# Nanobody mutations against a DUF721 domain-containing protein

Target, a DUF721 domain-containing protein from Gammaproteobacteria: MASDRRREGRRAARVVKDLLEERHRPRNALERLVKHAALRESWTEQLRAVLPPAIAPHCSVGDMDGARLTIHVVDSSWATRLRFELPKVEPALRALGDFAAVEEIRIRTAP

Starting nanobody (VHH, 121 residues): QVQLVESGGGSVQAGGSLRLSCAASGVTSSILTMGWFRQAPGKQREFVAAIDLKDGKTYYADSVKGRFTITRDNAKNTMYLQMDSLKPEDTAVYYCNAGVRVGPGRSESYWGQGTQVTVSS

Computed backbone of the complex, before any changes:
Amino acid sequence: MASDRRREGRRAARVVKDLLEERHRPRNALERLVKHAALRESWTEQLRAVLPPAIAPHCSVGDMDGARLTIHVVDSSWATRLRFELPKVEPALRALGDFAAVEEIRIRTAP
Amino acid sequence: QVQLVESGGGSVQAGGSLRLSCAASGVTSSILTMGWFRQAPGKQREFVAAIDLKDGKTYYADSVKGRFTITRDNAKNTMYLQMDSLKPEDTAVYYCNAGVRVGPGRSESYWGQGTQVTVSS
Repeated sequence: MASDRRREGRRAARVVKDLLEERHRPRNALERLVKHAALRESWTEQLRAVLPPAIAPHCSVGDMDGARLTIHVVDSSWATRLRFELPKVEPALRALGDFAAVEEIRIRTAP
Repeated sequence: QVQLVESGGGSVQAGGSLRLSCAASGVTSSILTMGWFRQAPGKQREFVAAIDLKDGKTYYADSVKGRFTITRDNAKNTMYLQMDSLKPEDTAVYYCNAGVRVGPGRSESYWGQGTQVTVSS
């Protein structure tokens, strides 16, 4: 789909107008980007609220896709500590609205 | 269109008590969780208390354990937060939250508009 927007530009001015109108909805595209970033920030705040204080600053929510939560951790040392604590934390996390349906937690370290 | 209606906020002296209520309406499927968050001016929103409605287990932030109690009236989809031994640092806007099932492995979170709690020394 990413390729179709340039290939269709060979048509008459009407086709160009349609592309420009879609491209010139930057408020909508920018608004969607800002909303997604705000969601990750909110999820991260909630995650950190139930984590031990020593671990919390090193963890963030990477993504929430259906029942799968992905937690990003700054390095493998902190990831190991999180894995140790997770069974204790997981029930408290699932008691929060945004995480109520989570069934799988994946831990990923920074690249 | 789930709606959460909060009540019970107000002003109280340190050492006093308040009881917050959160009533959920417009729910067409299961409510999975209910809880409270709070936000003081210039601070990030923080977790206060939650109840998992499937098993009735409750969870509290360390800062409120022993002072706050979350309960639920199953018949009314209403949650309460009893706040005892209030301290000036409990001053914040308190937000009700509910997690509602919207599909297999999926929930949506709904928030109230917030109620002000002010604790003066």

The site was largely helical. Target Ala49, Val50, Pro91, Ala92, Ala95, Leu96 and Ala100 offered nonpolar surface, while the backbone of target Gly97 and neighbouring Asp98 made hydrogen bonds with the binder's CDR3.

All structures and binding effects here are computed predictions, not experimental findings. Numbering is sequential along each chain and follows no antibody scheme. Mutations were always in the binder, and each design was compared with the parent sequence, meaning the best one up to that point.

## A50V

Binder Ala50, in CDR2, rested against target Ala95. With A50V, predicted affinity worsened. The variant could not be placed reliably and was dropped. A branched valine may have crowded the contact.

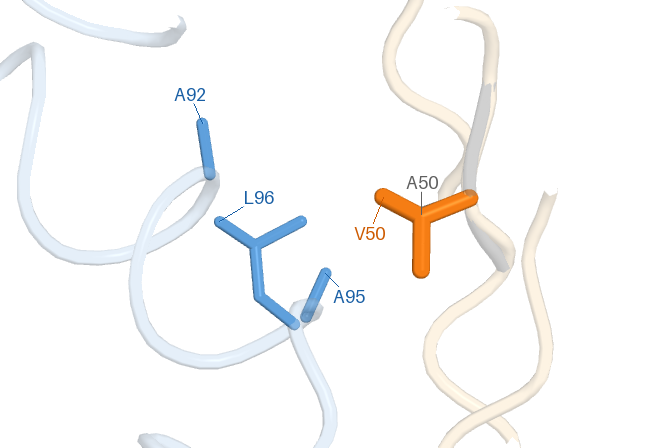
A50V on the parent pose near target Ala95 and Leu96, with the old side chain gray, the new one orange and target residues blue. In every panel, a dashed line is a polar contact in that particular model; the description keeps to bonds found in a majority of the models.

## D52E, Y59L and G99R

Binder Tyr59, in CDR2, covered target Pro91, Ala92 and Ala95. Binder Asp52 had no consistent partner, and Gly99 in CDR3 grazed target Gly97. This variant was predicted to be a far weaker binder than the parent sequence. Its placement was uncertain, and no single mutation could be blamed.

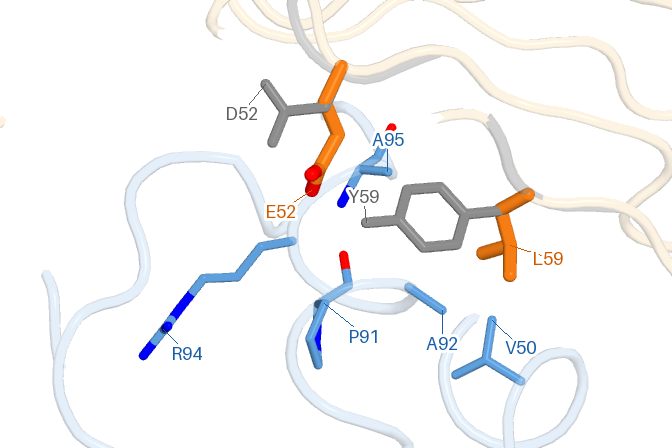
Y59L and D52E on the parent pose, near target Pro91, Ala92 and Ala95.

## T33V and R106Y

Binder Thr33, in CDR1, touched target Ala95 and hydrogen-bonded to the target Gly97 backbone; Arg106 in CDR3 brushed target Ala101. It seemed that these mutations left predicted affinity far lower. No dependable complex emerged. Valine lacks threonine's hydroxyl, a possible cost, though R106Y may also have contributed.

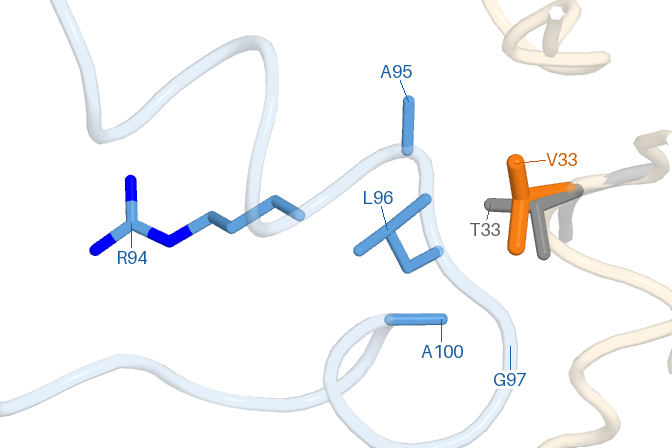
T33V on the parent pose, near target Ala95 and Gly97.

## T33Y, Y59I and S107Y

Binder Thr33 and Ser107 both hydrogen-bonded to the target Gly97 backbone, and binder Tyr59 lay over target Pro91, Ala92 and Ala95. Against the target, this variant was predicted to perform worse than the parent sequence. Its geometry was unresolved, but two new aromatic rings may have been hard to fit near the target backbone.

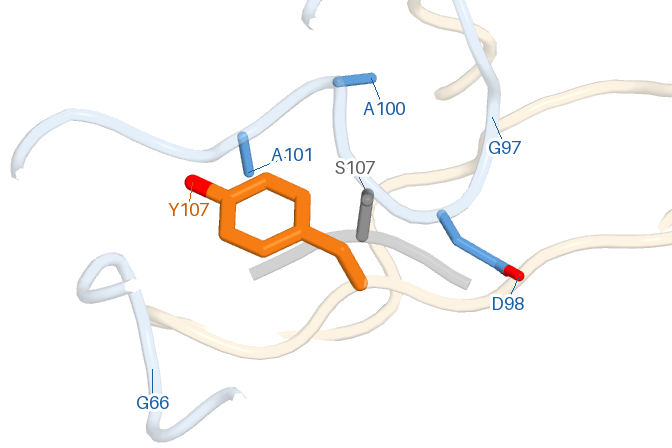
S107Y on the parent pose, near target Gly97 and Asp98.

## A50G

This mutation removed the methyl group of binder Ala50, beside target Ala95. The modelled interaction lost much strength against the parent sequence, and no clear pose remained. With valine also unfavourable, alanine appeared to be the size that fitted, although glycine may also have loosened the backbone.

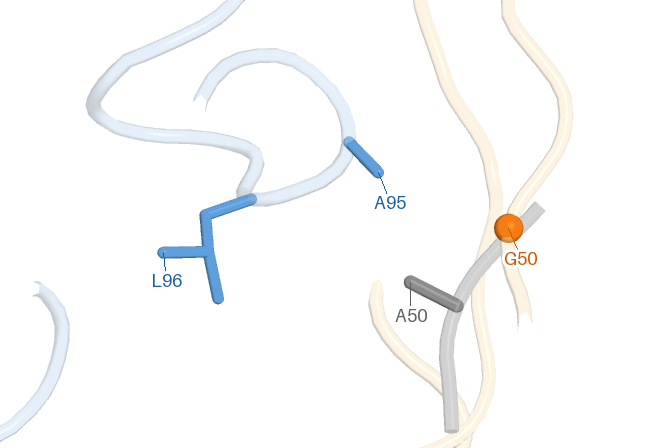
A50G beside target Ala95 and Leu96.

## S107G

Binder Ser107, in CDR3, hydrogen-bonded to the target Gly97 backbone. With S107G, binding was expected to decrease sharply relative to the parent sequence, still the starting nanobody. No trustworthy placement was found. Losing the hydroxyl and making the loop more flexible were both plausible causes.

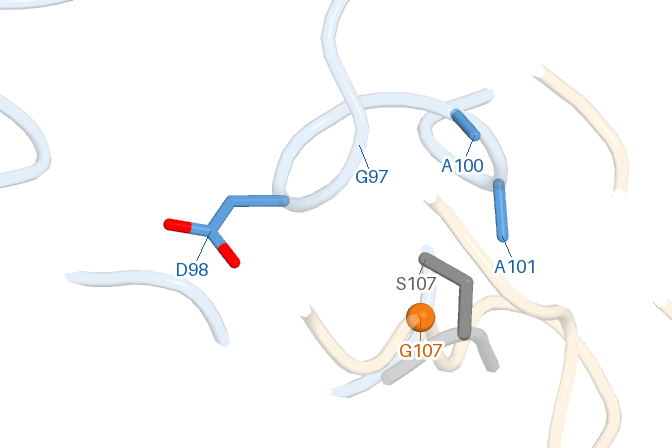
S107G on the parent pose, near target Gly97 and Asp98.

## T33S

Binder Thr33 contacted target Ala95 and the Gly97 backbone. With T33S, predicted affinity improved, and this design became the parent sequence. Binder Ser33 still touched target Ala95 and now hydrogen-bonded to that residue's backbone instead. Shedding a methyl group probably let the hydroxyl settle more comfortably.

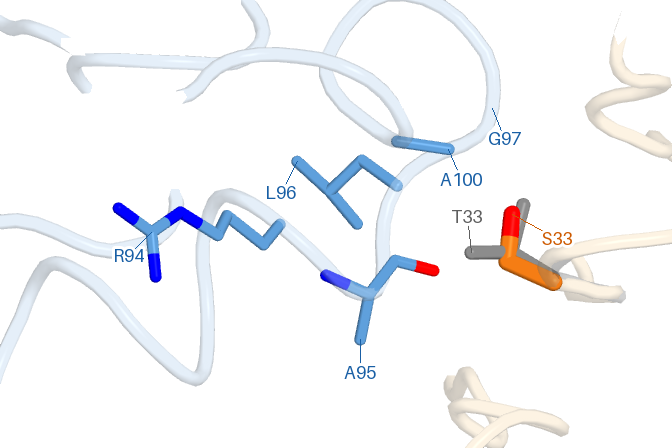
T33S, with the old binder laid onto the new pose, near target Ala95 and Gly97.

## G105A

Binder Gly105, in CDR3, shared a backbone-to-backbone hydrogen bond with target Ala67. The G105A variant was about level with the parent sequence in predicted binding and was not kept. The alanine leaned on target Gly66 and Ala67, and binder Phe47 gained contact with target Ala49, perhaps offsetting the lost bond.

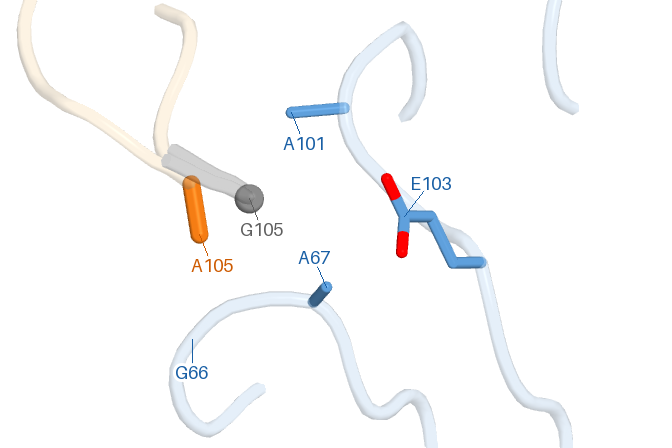
G105A beside target Gly66 and Ala67.

## G99R

Binder Gly99 made only glancing contact with target Gly97. G99R appeared to leave computed affinity far lower. There was no reliable structure, but a long, charged side chain may have found no room. This mutation could also account for the earlier loss alongside D52E and Y59L.

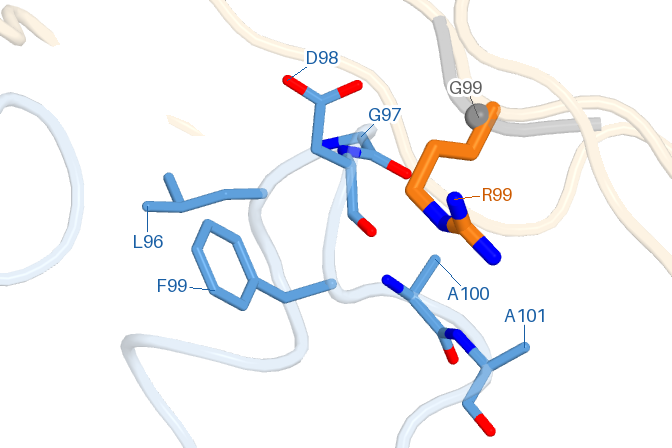
G99R on the parent pose, near target Gly97, Asp98 and Ala100.

## Y59W, G99R and G105D

Binder Tyr59 covered target Pro91, Ala92 and Ala95, while binder Gly99 skimmed target Gly97 and binder Gly105 bonded to the target Ala67 backbone. In prediction, this variant performed far worse against the target than the parent sequence. It had no settled pose. Since G99R alone was so costly, little could be learned about the other mutations.

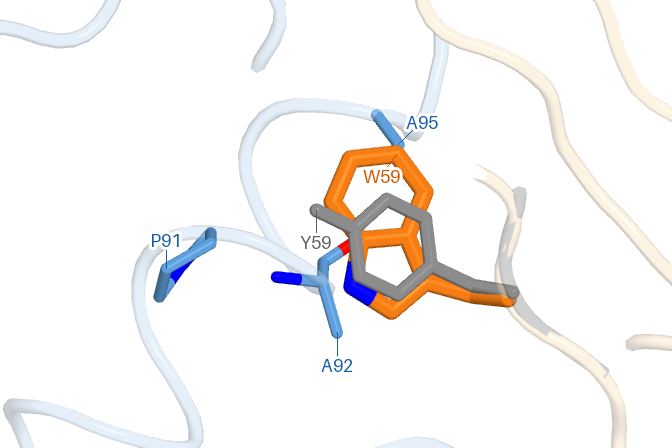
Y59W on the parent pose, near target Pro91, Ala92 and Ala95.

## N97V, S109K and Y110N

In CDR3, Asn97 hydrogen-bonded to the target Gly97 backbone and Ser109 to target Asp98; binder Tyr110 had no lasting contact. The predicted interaction lost a great deal of strength against the parent sequence. Placement was doubtful, but removing two short hydrogen-bonding side chains may have outweighed any attraction between lysine and target Asp98.

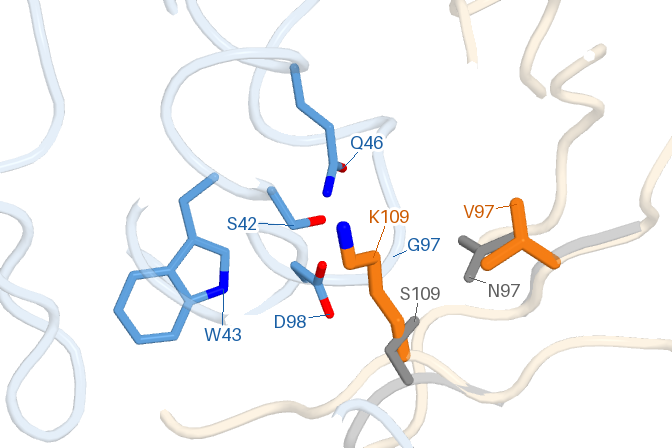
S109K and N97V on the parent pose, near target Gln46, Gly97 and Asp98.

## N97H, R106I and S109T

Binder Asn97 and Ser109 bonded to target Gly97 and Asp98 respectively, and binder Arg106 just reached target Ala101. With these mutations, binding was expected to decrease relative to the parent sequence.

Binder His97 touched target Leu96 but lacked asparagine's hydrogen bond. Binder Thr109 bonded to both the side chain and backbone of target Asp98, and binder Ile106 stayed peripheral. The lost bond was a plausible cause, though not tested alone.

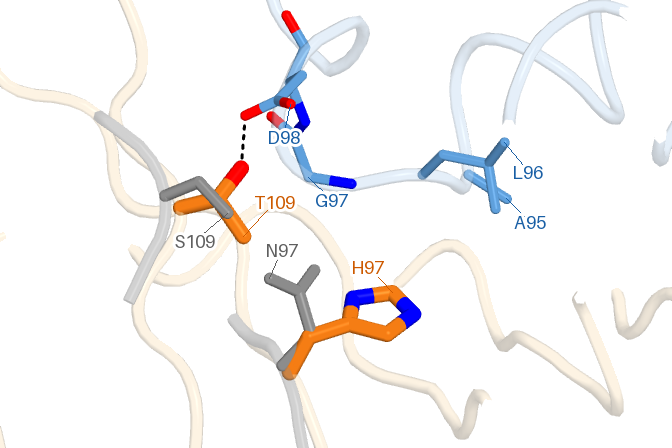
S109T and N97H beside target Leu96, Gly97 and Asp98.

## N97L and Y110N

Binder Asn97 bonded to the target Gly97 backbone, whereas binder Tyr110 had no regular partner. With N97L and Y110N, predicted affinity worsened greatly, leaving no credible pose. Every replacement of binder Asn97 had accompanied a loss, suggesting that its amide mattered, but Y110N was present in both severe cases.

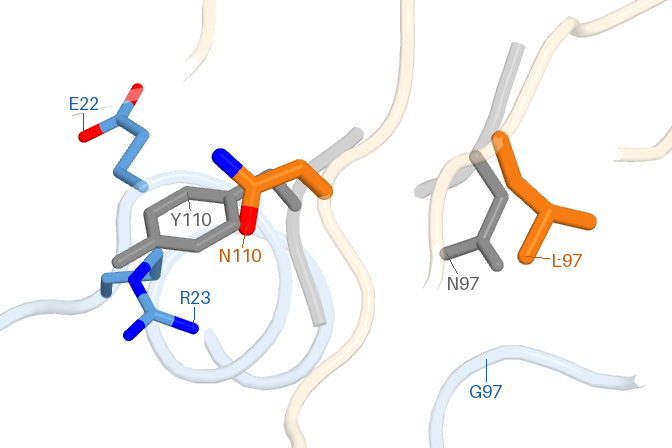
N97L and Y110N with target Glu22, Arg23 and Gly97.

## G105R and E108R

Binder Gly105 bonded to the target Ala67 backbone, and Glu108 in CDR3 sat near the like-charged target Glu22. This variant was predicted to be a stronger binder than the parent sequence and replaced it, carrying T33S along.

Binder Arg105 lay against target Ala67 and formed a salt bridge with target Glu103, while binder Arg108 paired with target Glu22. Turning repulsion into attraction probably helped, although the two arginines' contributions were not separated.

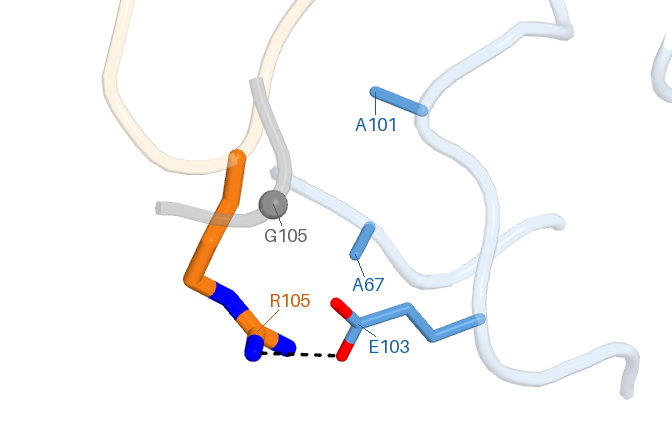
G105R beside target Ala67, Ala101 and Glu103.

## L32F, Y59L and R106S

Binder Leu32, in CDR1, touched target Ala100. Binder Tyr59 covered target Pro91, Ala92 and Ala95, and binder Arg106 grazed target Gly66 and Ala101. It seemed that these mutations left predicted affinity higher, and all three joined the parent sequence.

Binder Phe32 stayed on target Ala100, binder Leu59 retained target Pro91 and Ala92, and binder Ser106 made no stable contact. The pose shifted: framework Gln44 and Phe47 gained hydrogen bonds to the backbones of target Arg48 and Ala49, while Phe47 left target Leu96. The smaller leucine may have allowed this reseating, but the gain belonged to the three mutations together.

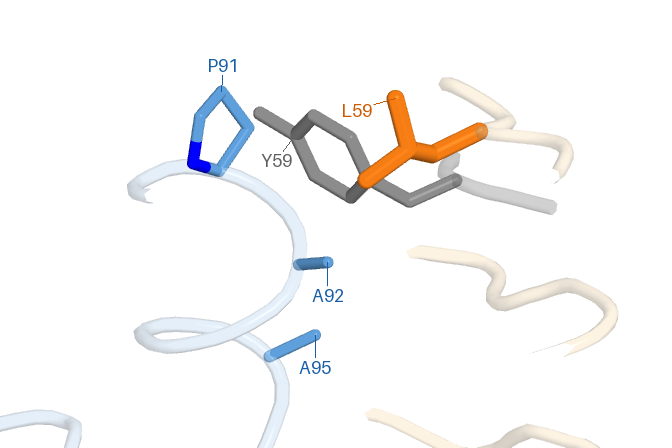
Y59L beside target Pro91, Ala92 and Ala95.

## S33I

Binder Ser33 hydrogen-bonded to the target Ala95 backbone. Against the target, S33I was predicted to perform far worse than the parent sequence, and it could not be positioned with confidence. Isoleucine added bulk and removed the hydroxyl, so the loss fitted a preference for a small hydrogen-bond donor.

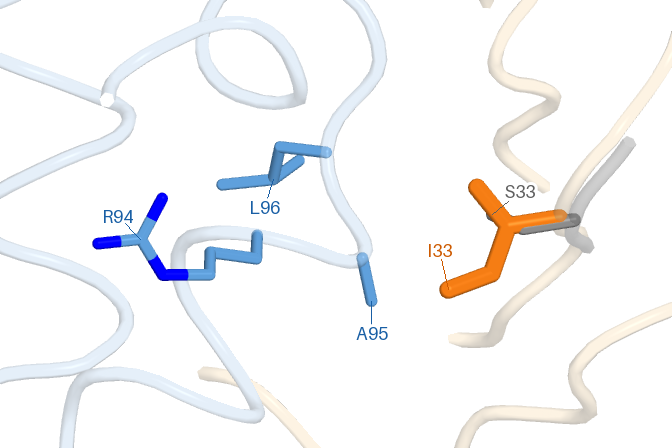
S33I on the parent pose, near target Arg94, Ala95 and Leu96.

## F32Y and L59F

Binder Phe32 rested on target Ala100, and binder Leu59 on target Pro91 and Ala92. The modelled interaction lost strength against the parent sequence, which was retained.

Binder Tyr32 kept its contact and binder Phe59 also reached target Ala95, but the pose shifted and the framework bonds to target Arg48 and Ala49 disappeared. A ring at binder position 59 may have undone the reseating, though F32Y could not be excluded.

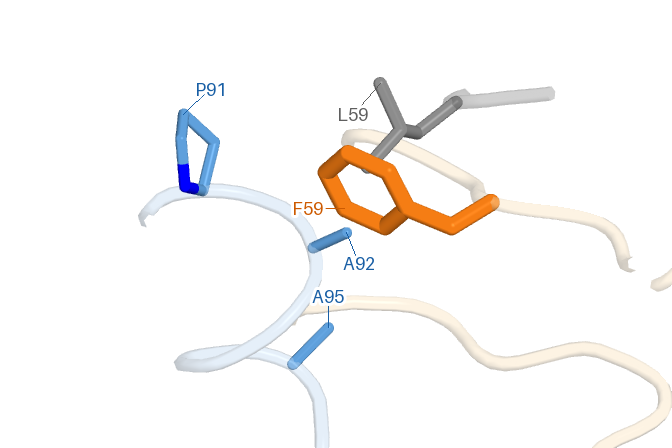
L59F beside target Pro91, Ala92 and Ala95.

## L32F, T33S, Y59L, G105R, R106S and E108R together

The best design overall: QVQLVESGGGSVQAGGSLRLSCAASGVTSSIFSMGWFRQAPGKQREFVAAIDLKDGKTLYADSVKGRFTITRDNAKNTMYLQMDSLKPEDTAVYYCNAGVRVGPRSSRSYWGQGTQVTVSS

Its predicted binding was far better than that of the starting nanobody, and its interface was modelled with moderate confidence.

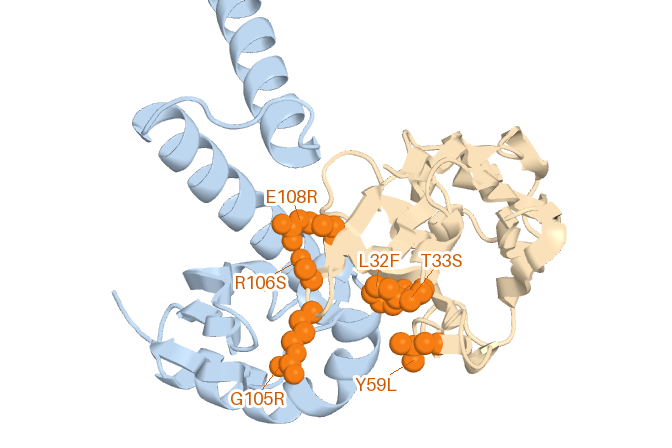
The final complex, with the target pale blue, the binder pale orange and side chains that differ from the start as orange spheres.

## What the predictions favoured

The predictions favoured small hydroxyl side chains against the target backbone: binder Ser33 at target Ala95, and binder Ser107 and Ser109 around target Gly97 and Asp98. Nonpolar contacts surrounded these, with binder Phe32 on target Ala100, binder Leu59 on target Pro91 and Ala92, and framework Phe37, Phe47 and Trp111 over target Ala49, Val50 and Leu96. Framework Gln44 and Phe47 added bonds to the target backbone.

Complementary charges completed the interface, pairing binder Arg108, Arg45 and Asp62 with target Glu22, Glu45 and Lys88 respectively. Binder Arg105 was retained, but its salt bridge was not among the final contacts.

In the binder, the predictions argued against arginine at 99, glycine at 107, glycine or valine at 50, and hydrophobic or bulky residues at 33. Less firmly, because those mutations came in groups, they disfavoured replacing Asn97, an acidic residue at 108 and an aromatic ring at 59.